Binding a RelE/ParE family toxin with a nanobody

A patch that mixes exposed hydrophobic groups with charged ones poses a chemical problem: a binder must cover the former without stripping water from the latter and leaving them unpaired. The target here, a type II toxin-antitoxin system RelE/ParE family toxin from Hyphomicrobiales, presented such a patch, built from helices, a strand and neighbouring loops.

Target sequence: MPTRVEWHPGAFADLEELDPTVRQRVTDAVGRLRFLDDPKQRLLPYVETLKGYWKLRVGDYRVVCQLKRDAQGQLIVVINVVHRGEAYRSRSVRTIQRRSED

Starting nanobody: QVQLQESGGGLVQAGGSLRLSCAASGSTFRIKYMGWYRQAPGKQRELVAVILRDWIKYADSVKGRFTISRDNAKNTVYLQMDSLRPEDTAVYYCNAELLTIKSTEYWGQGTQVTVSS

Every structure and binding effect described here was computed, and none was measured. Residues are numbered sequentially along each chain, with no antibody scheme applied. Those of the toxin are always marked as such, and all others belong to the nanobody. Each variant was built on the best design so far, the incumbent, and compared with it.

1. R53W left predicted binding about the same. In CDR2, R53 had lain against target Q24 and formed a salt bridge with target D28. Tryptophan rested on both without the charge pairing, so added surface may have offset the lost bridge. Elsewhere, L52 reached target R32 and F35, D54 came near the like-charged target D28, and framework Y37 and W107 left target M1. The starting design remained the incumbent.

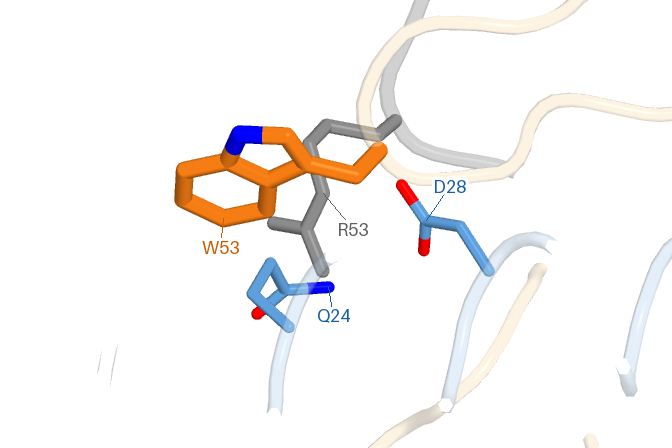
R53W beside target Q24 and D28, with the old side chain in gray, the new one in orange and target residues in blue. Dashes in these pictures mark polar contacts in a single prediction; the description keeps to bonds found in a majority of the models.

2. K32Q+L52I was predicted to strengthen binding. In CDR1, K32 had only grazed the toxin, whereas glutamine hydrogen-bonded to the backbone of target T27. In CDR2, isoleucine kept leucine's contacts with target D28 and G31 and added target R32 and F35. S103 also gained a hydrogen bond to the backbone of target V5. Both a new polar anchor and a closer fit on the helix could have helped, but their shares could not be separated. Both swaps were carried forward.

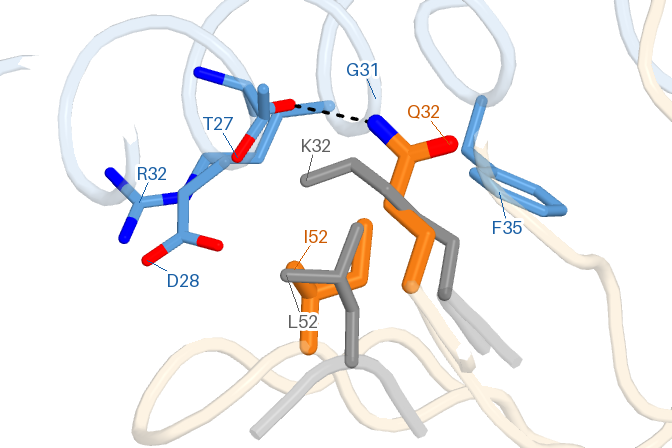
K32Q and L52I with target T27, D28, G31, R32 and F35.

3. With W55M, predicted binding was far weaker. The CDR2 tryptophan had covered target R32 and F35, but methionine reached only the arginine. A broad indole can lie against an arginine and an aromatic ring at once, which a thin, flexible chain probably could not reproduce. W55 stayed.

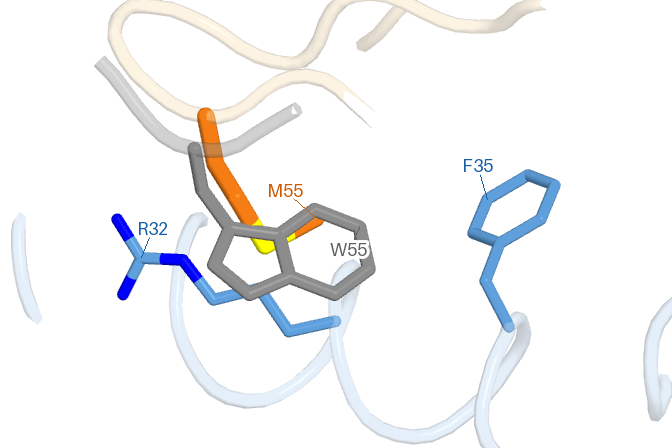
W55M next to target R32 and F35.

4. I101H made little difference to predicted binding. This CDR3 position kept its backbone-to-backbone hydrogen bond with target W7 and its contact with target F12, while histidine traded contact with target P9 for packing on that tryptophan. A main-chain bond can survive a change of side chain, which may explain the tolerance. The swap was not kept.

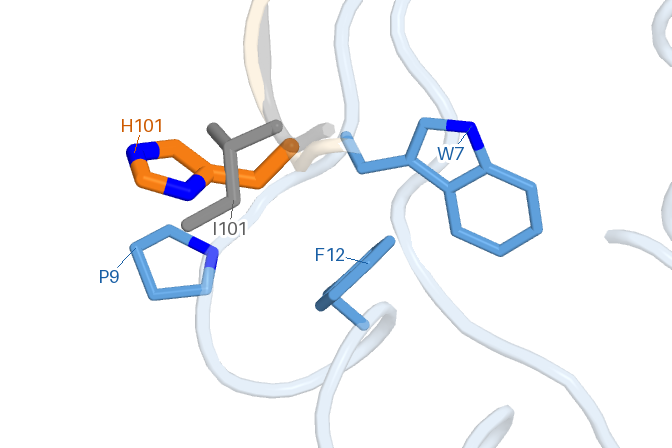
I101H among target W7, P9 and F12.

5. At the same position, I101P was predicted to stabilize the complex. Proline preserved the backbone bond to target W7 and the contact with target F12 but gave up target P9, and nearby L99 settled against target L15. Proline restricts the backbone and may have held CDR3 in a suitable shape, though the contacts alone did not establish this. The variant became the incumbent.

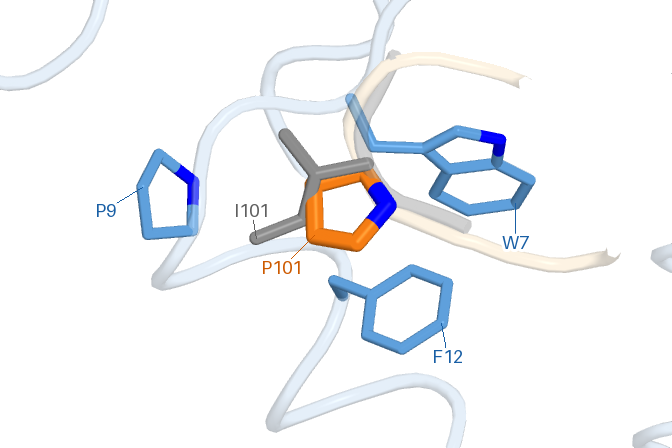
I101P with target W7, P9 and F12.

6. Predicted binding hardly moved with S103G. The CDR3 serine had hydrogen-bonded to the backbone of target V5, which glycine merely brushed. That bond apparently added little, perhaps because water could take its place. S103 was retained.

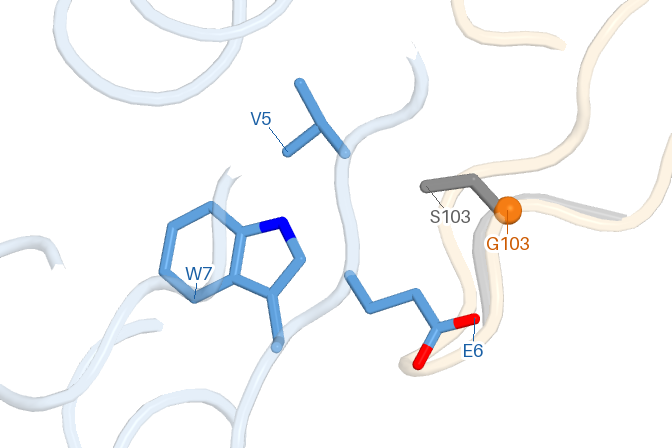
S103G alongside target V5, E6 and W7.

7. E97V gave stronger predicted binding. The CDR3 glutamate had leaned on target R34 and formed a salt bridge with it, while valine scarcely reached it. Bridges from D54 to target R32 and from K57 to target D37 also disappeared, so the contacts did not explain the gain. Possibly, burying the glutamate had cost more than its pairing repaid, with E105 already serving the same arginine. V97 joined the incumbent.

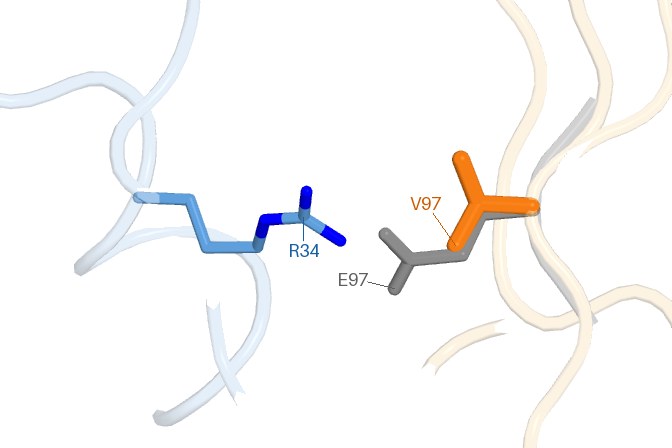
E97V facing target R34.

8. P101L was predicted to leave binding roughly unchanged. Leucine kept the backbone bond and spread over target W7, P9 and F12, while Q32 gained packing on target T27 and L99 on target W7. The wider contact may have made up for proline's rigidity, but it brought no clear advantage, and P101 stayed.

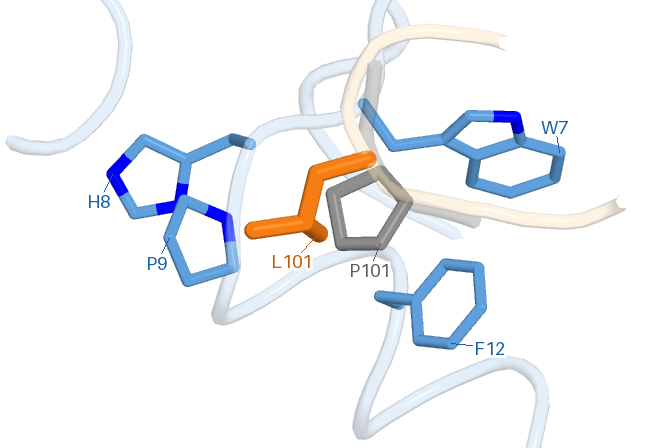
P101L amid target W7, H8, P9 and F12.

9. Y33N+P101N was predicted to destabilize the complex. In CDR1, Y33 had hydrogen-bonded to target R34 and lain across it and target F35, whereas asparagine made only glancing contact with the phenylalanine. N101 kept the backbone bond and touched target W7 and F12. L99 lost target L15, and K57 regained its bridge to target D37. Losing the tyrosine ring was a plausible cause, but neither swap was tested alone. Both were dropped.

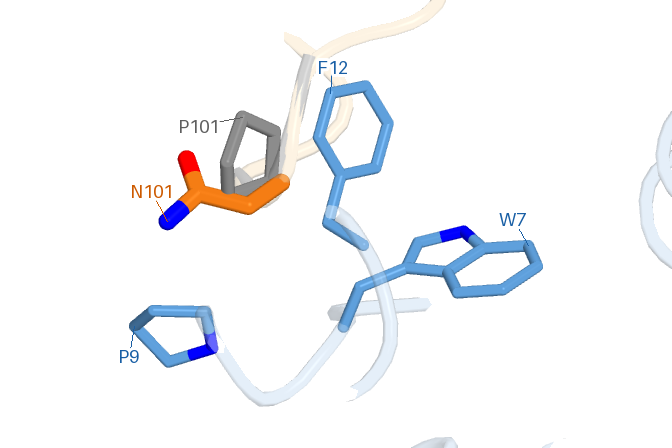
The P101N swap with target W7, P9 and F12.

10. K102H had no clear effect on predicted binding. The CDR3 lysine had rested against target E6 in a salt bridge, and histidine only skimmed target V5 and E6. Ion pairs open to water often yield little net energy, which may have been true here. The incumbent stood.

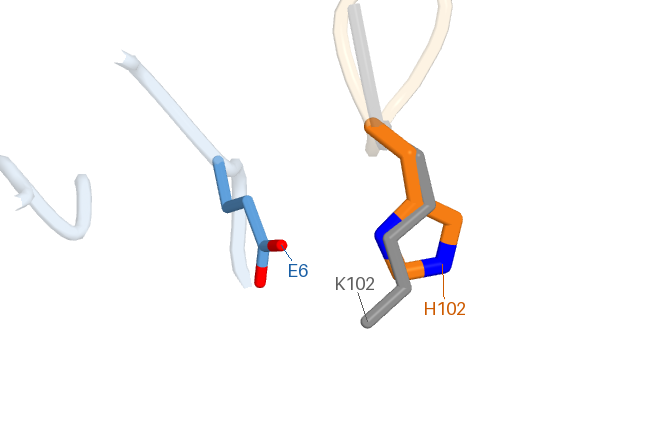
K102H near target E6.

11. W55Q was predicted to weaken binding. Glutamine stayed against target R32 and added a hydrogen bond to it, but lost target F35, and Y33 stopped packing on target R34. Methionine had also failed to reach the phenylalanine, suggesting that covering it was an important part of the tryptophan's role. W55 was kept.

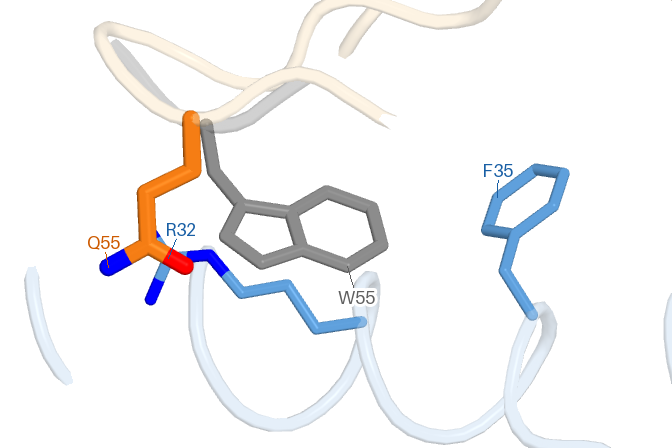
W55Q beside target R32 and F35.

12. After R53M, predicted binding was much as before. Methionine touched target D28 but gave up the salt bridge to it and the contact with target Q24. It also removed a positive charge from beside target R32, so lost attraction and relieved repulsion may have cancelled. R53 remained.

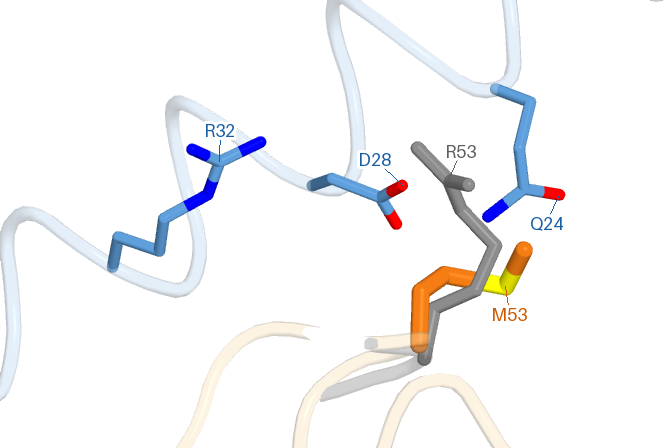
R53M with target Q24, D28 and R32.

13. Y33F+K57G was about neutral for predicted binding. Phenylalanine still lay on target R34 and F35, without tyrosine's hydrogen bond. Glycine in CDR2 lost the lysine's bond to the backbone of target F35 and made no lasting contact. Unless the swaps offset each other, both bonds were dispensable while the ring was in place. Neither swap was adopted.

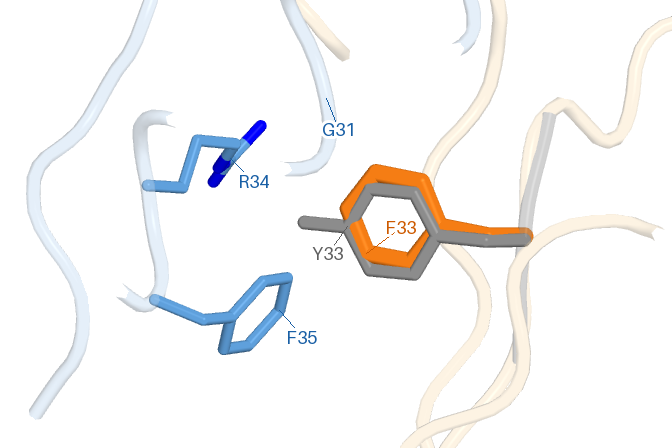
The Y33F swap with target G31, R34 and F35.

14. D54E produced no real shift in predicted binding. Neither the incumbent's aspartate nor the longer glutamate held a steady contact with the toxin from this CDR2 position, so the extra reach apparently found no use. D54 stayed.

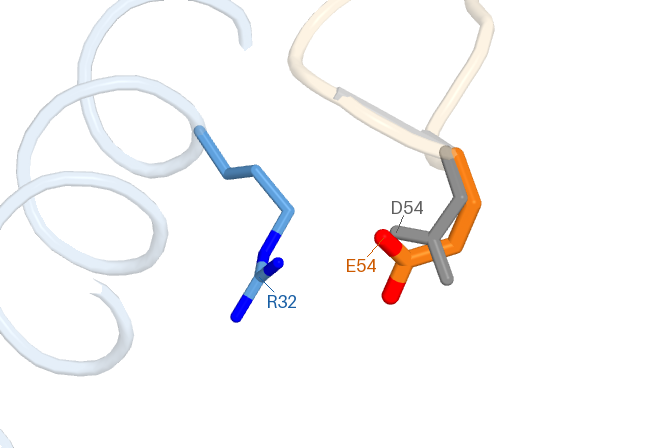
D54E and target R32.

15. For R53E+S103Y, predicted binding was level with the incumbent's. Glutamate replaced the salt bridge to target D28 with a like-charge approach. Tyrosine gave up the bond to target V5 but lay against target V5, W7 and R34 and hydrogen-bonded to the tryptophan. Bridges returned at D54 and K57, while K102 lost its own, Y33 lost packing on target R34 and L99 left target L15. Gains and losses may have balanced, and neither swap was carried forward.

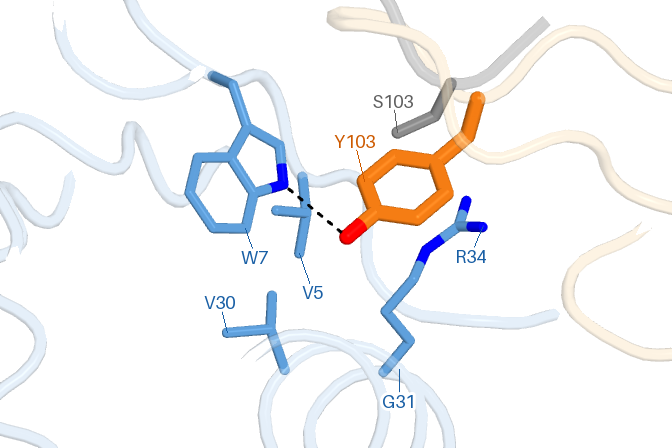
The S103Y swap among target V5, W7, V30, G31 and R34.

16. K102S left the predicted stability of the complex essentially unaltered. Serine lost the lysine's contact and salt bridge with target E6 and only grazed target V5. Together with the histidine result, this suggested that the bridge contributed little. K102 was retained.

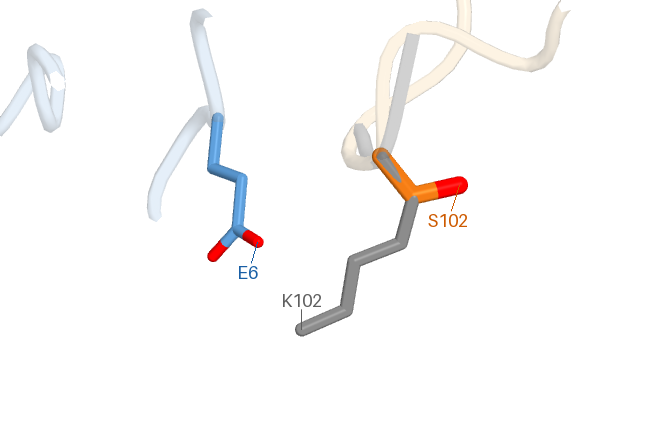
K102S next to target E6.

17. I52Y was predicted to weaken binding greatly. Isoleucine had fitted against target D28, G31, R32 and F35. Tyrosine kept the first two and hydrogen-bonded to the backbone of target T27, but lost the arginine and phenylalanine. L99 also left target L15, and framework R45 met target M1. The ring was probably too large for this spot over the helix, and its new bond did not compensate. I52 stayed.

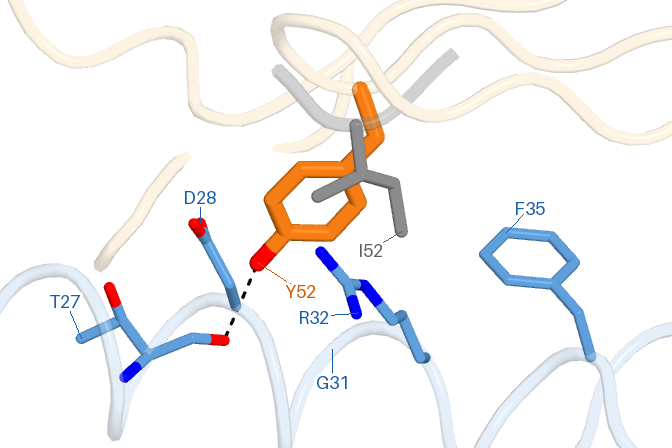
I52Y with target T27, D28, G31, R32 and F35.

The best design overall was the incumbent established by variant 7, carrying K32Q+L52I+E97V+I101P. Its predicted binding was far stronger than that of the starting nanobody, and its interface was modelled with confidence.

Final nanobody: QVQLQESGGGLVQAGGSLRLSCAASGSTFRIQYMGWYRQAPGKQRELVAVIIRDWIKYADSVKGRFTISRDNAKNTVYLQMDSLRPEDTAVYYCNAVLLTPKSTEYWGQGTQVTVSS

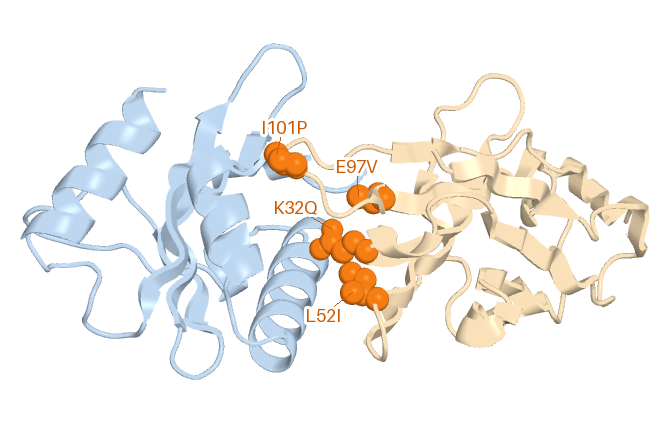
The whole final complex, with the target in pale blue, the nanobody in pale orange and side chains that differ from the start as orange spheres.

For this target, the predictions favored close hydrophobic cover around target F35 and the adjoining helix. That meant tryptophan at 55, a compact branched residue such as isoleucine at 52, and probably an aromatic ring at 33, supported by the untested L47 and V50. Glutamine at 32, bonded to the backbone of target T27, was favored in combination with I52. In CDR3, the favored arrangement had valine in place of glutamate at 97, the untested L99 against target F12, L15 and T27, and a backbone bond from 101 to target W7. Proline suited that last position, with leucine comparable.

Positions 53, 54, 102 and 103, and probably 57, tolerated the swaps tried, and the salt bridges that were tested earned little in the predictions. The changes to avoid were a smaller, nonaromatic side chain at 55, a bulky ring at 52, and asparagines at 33 and 101 together, especially where a new hydrogen bond came at the price of contact with target F35.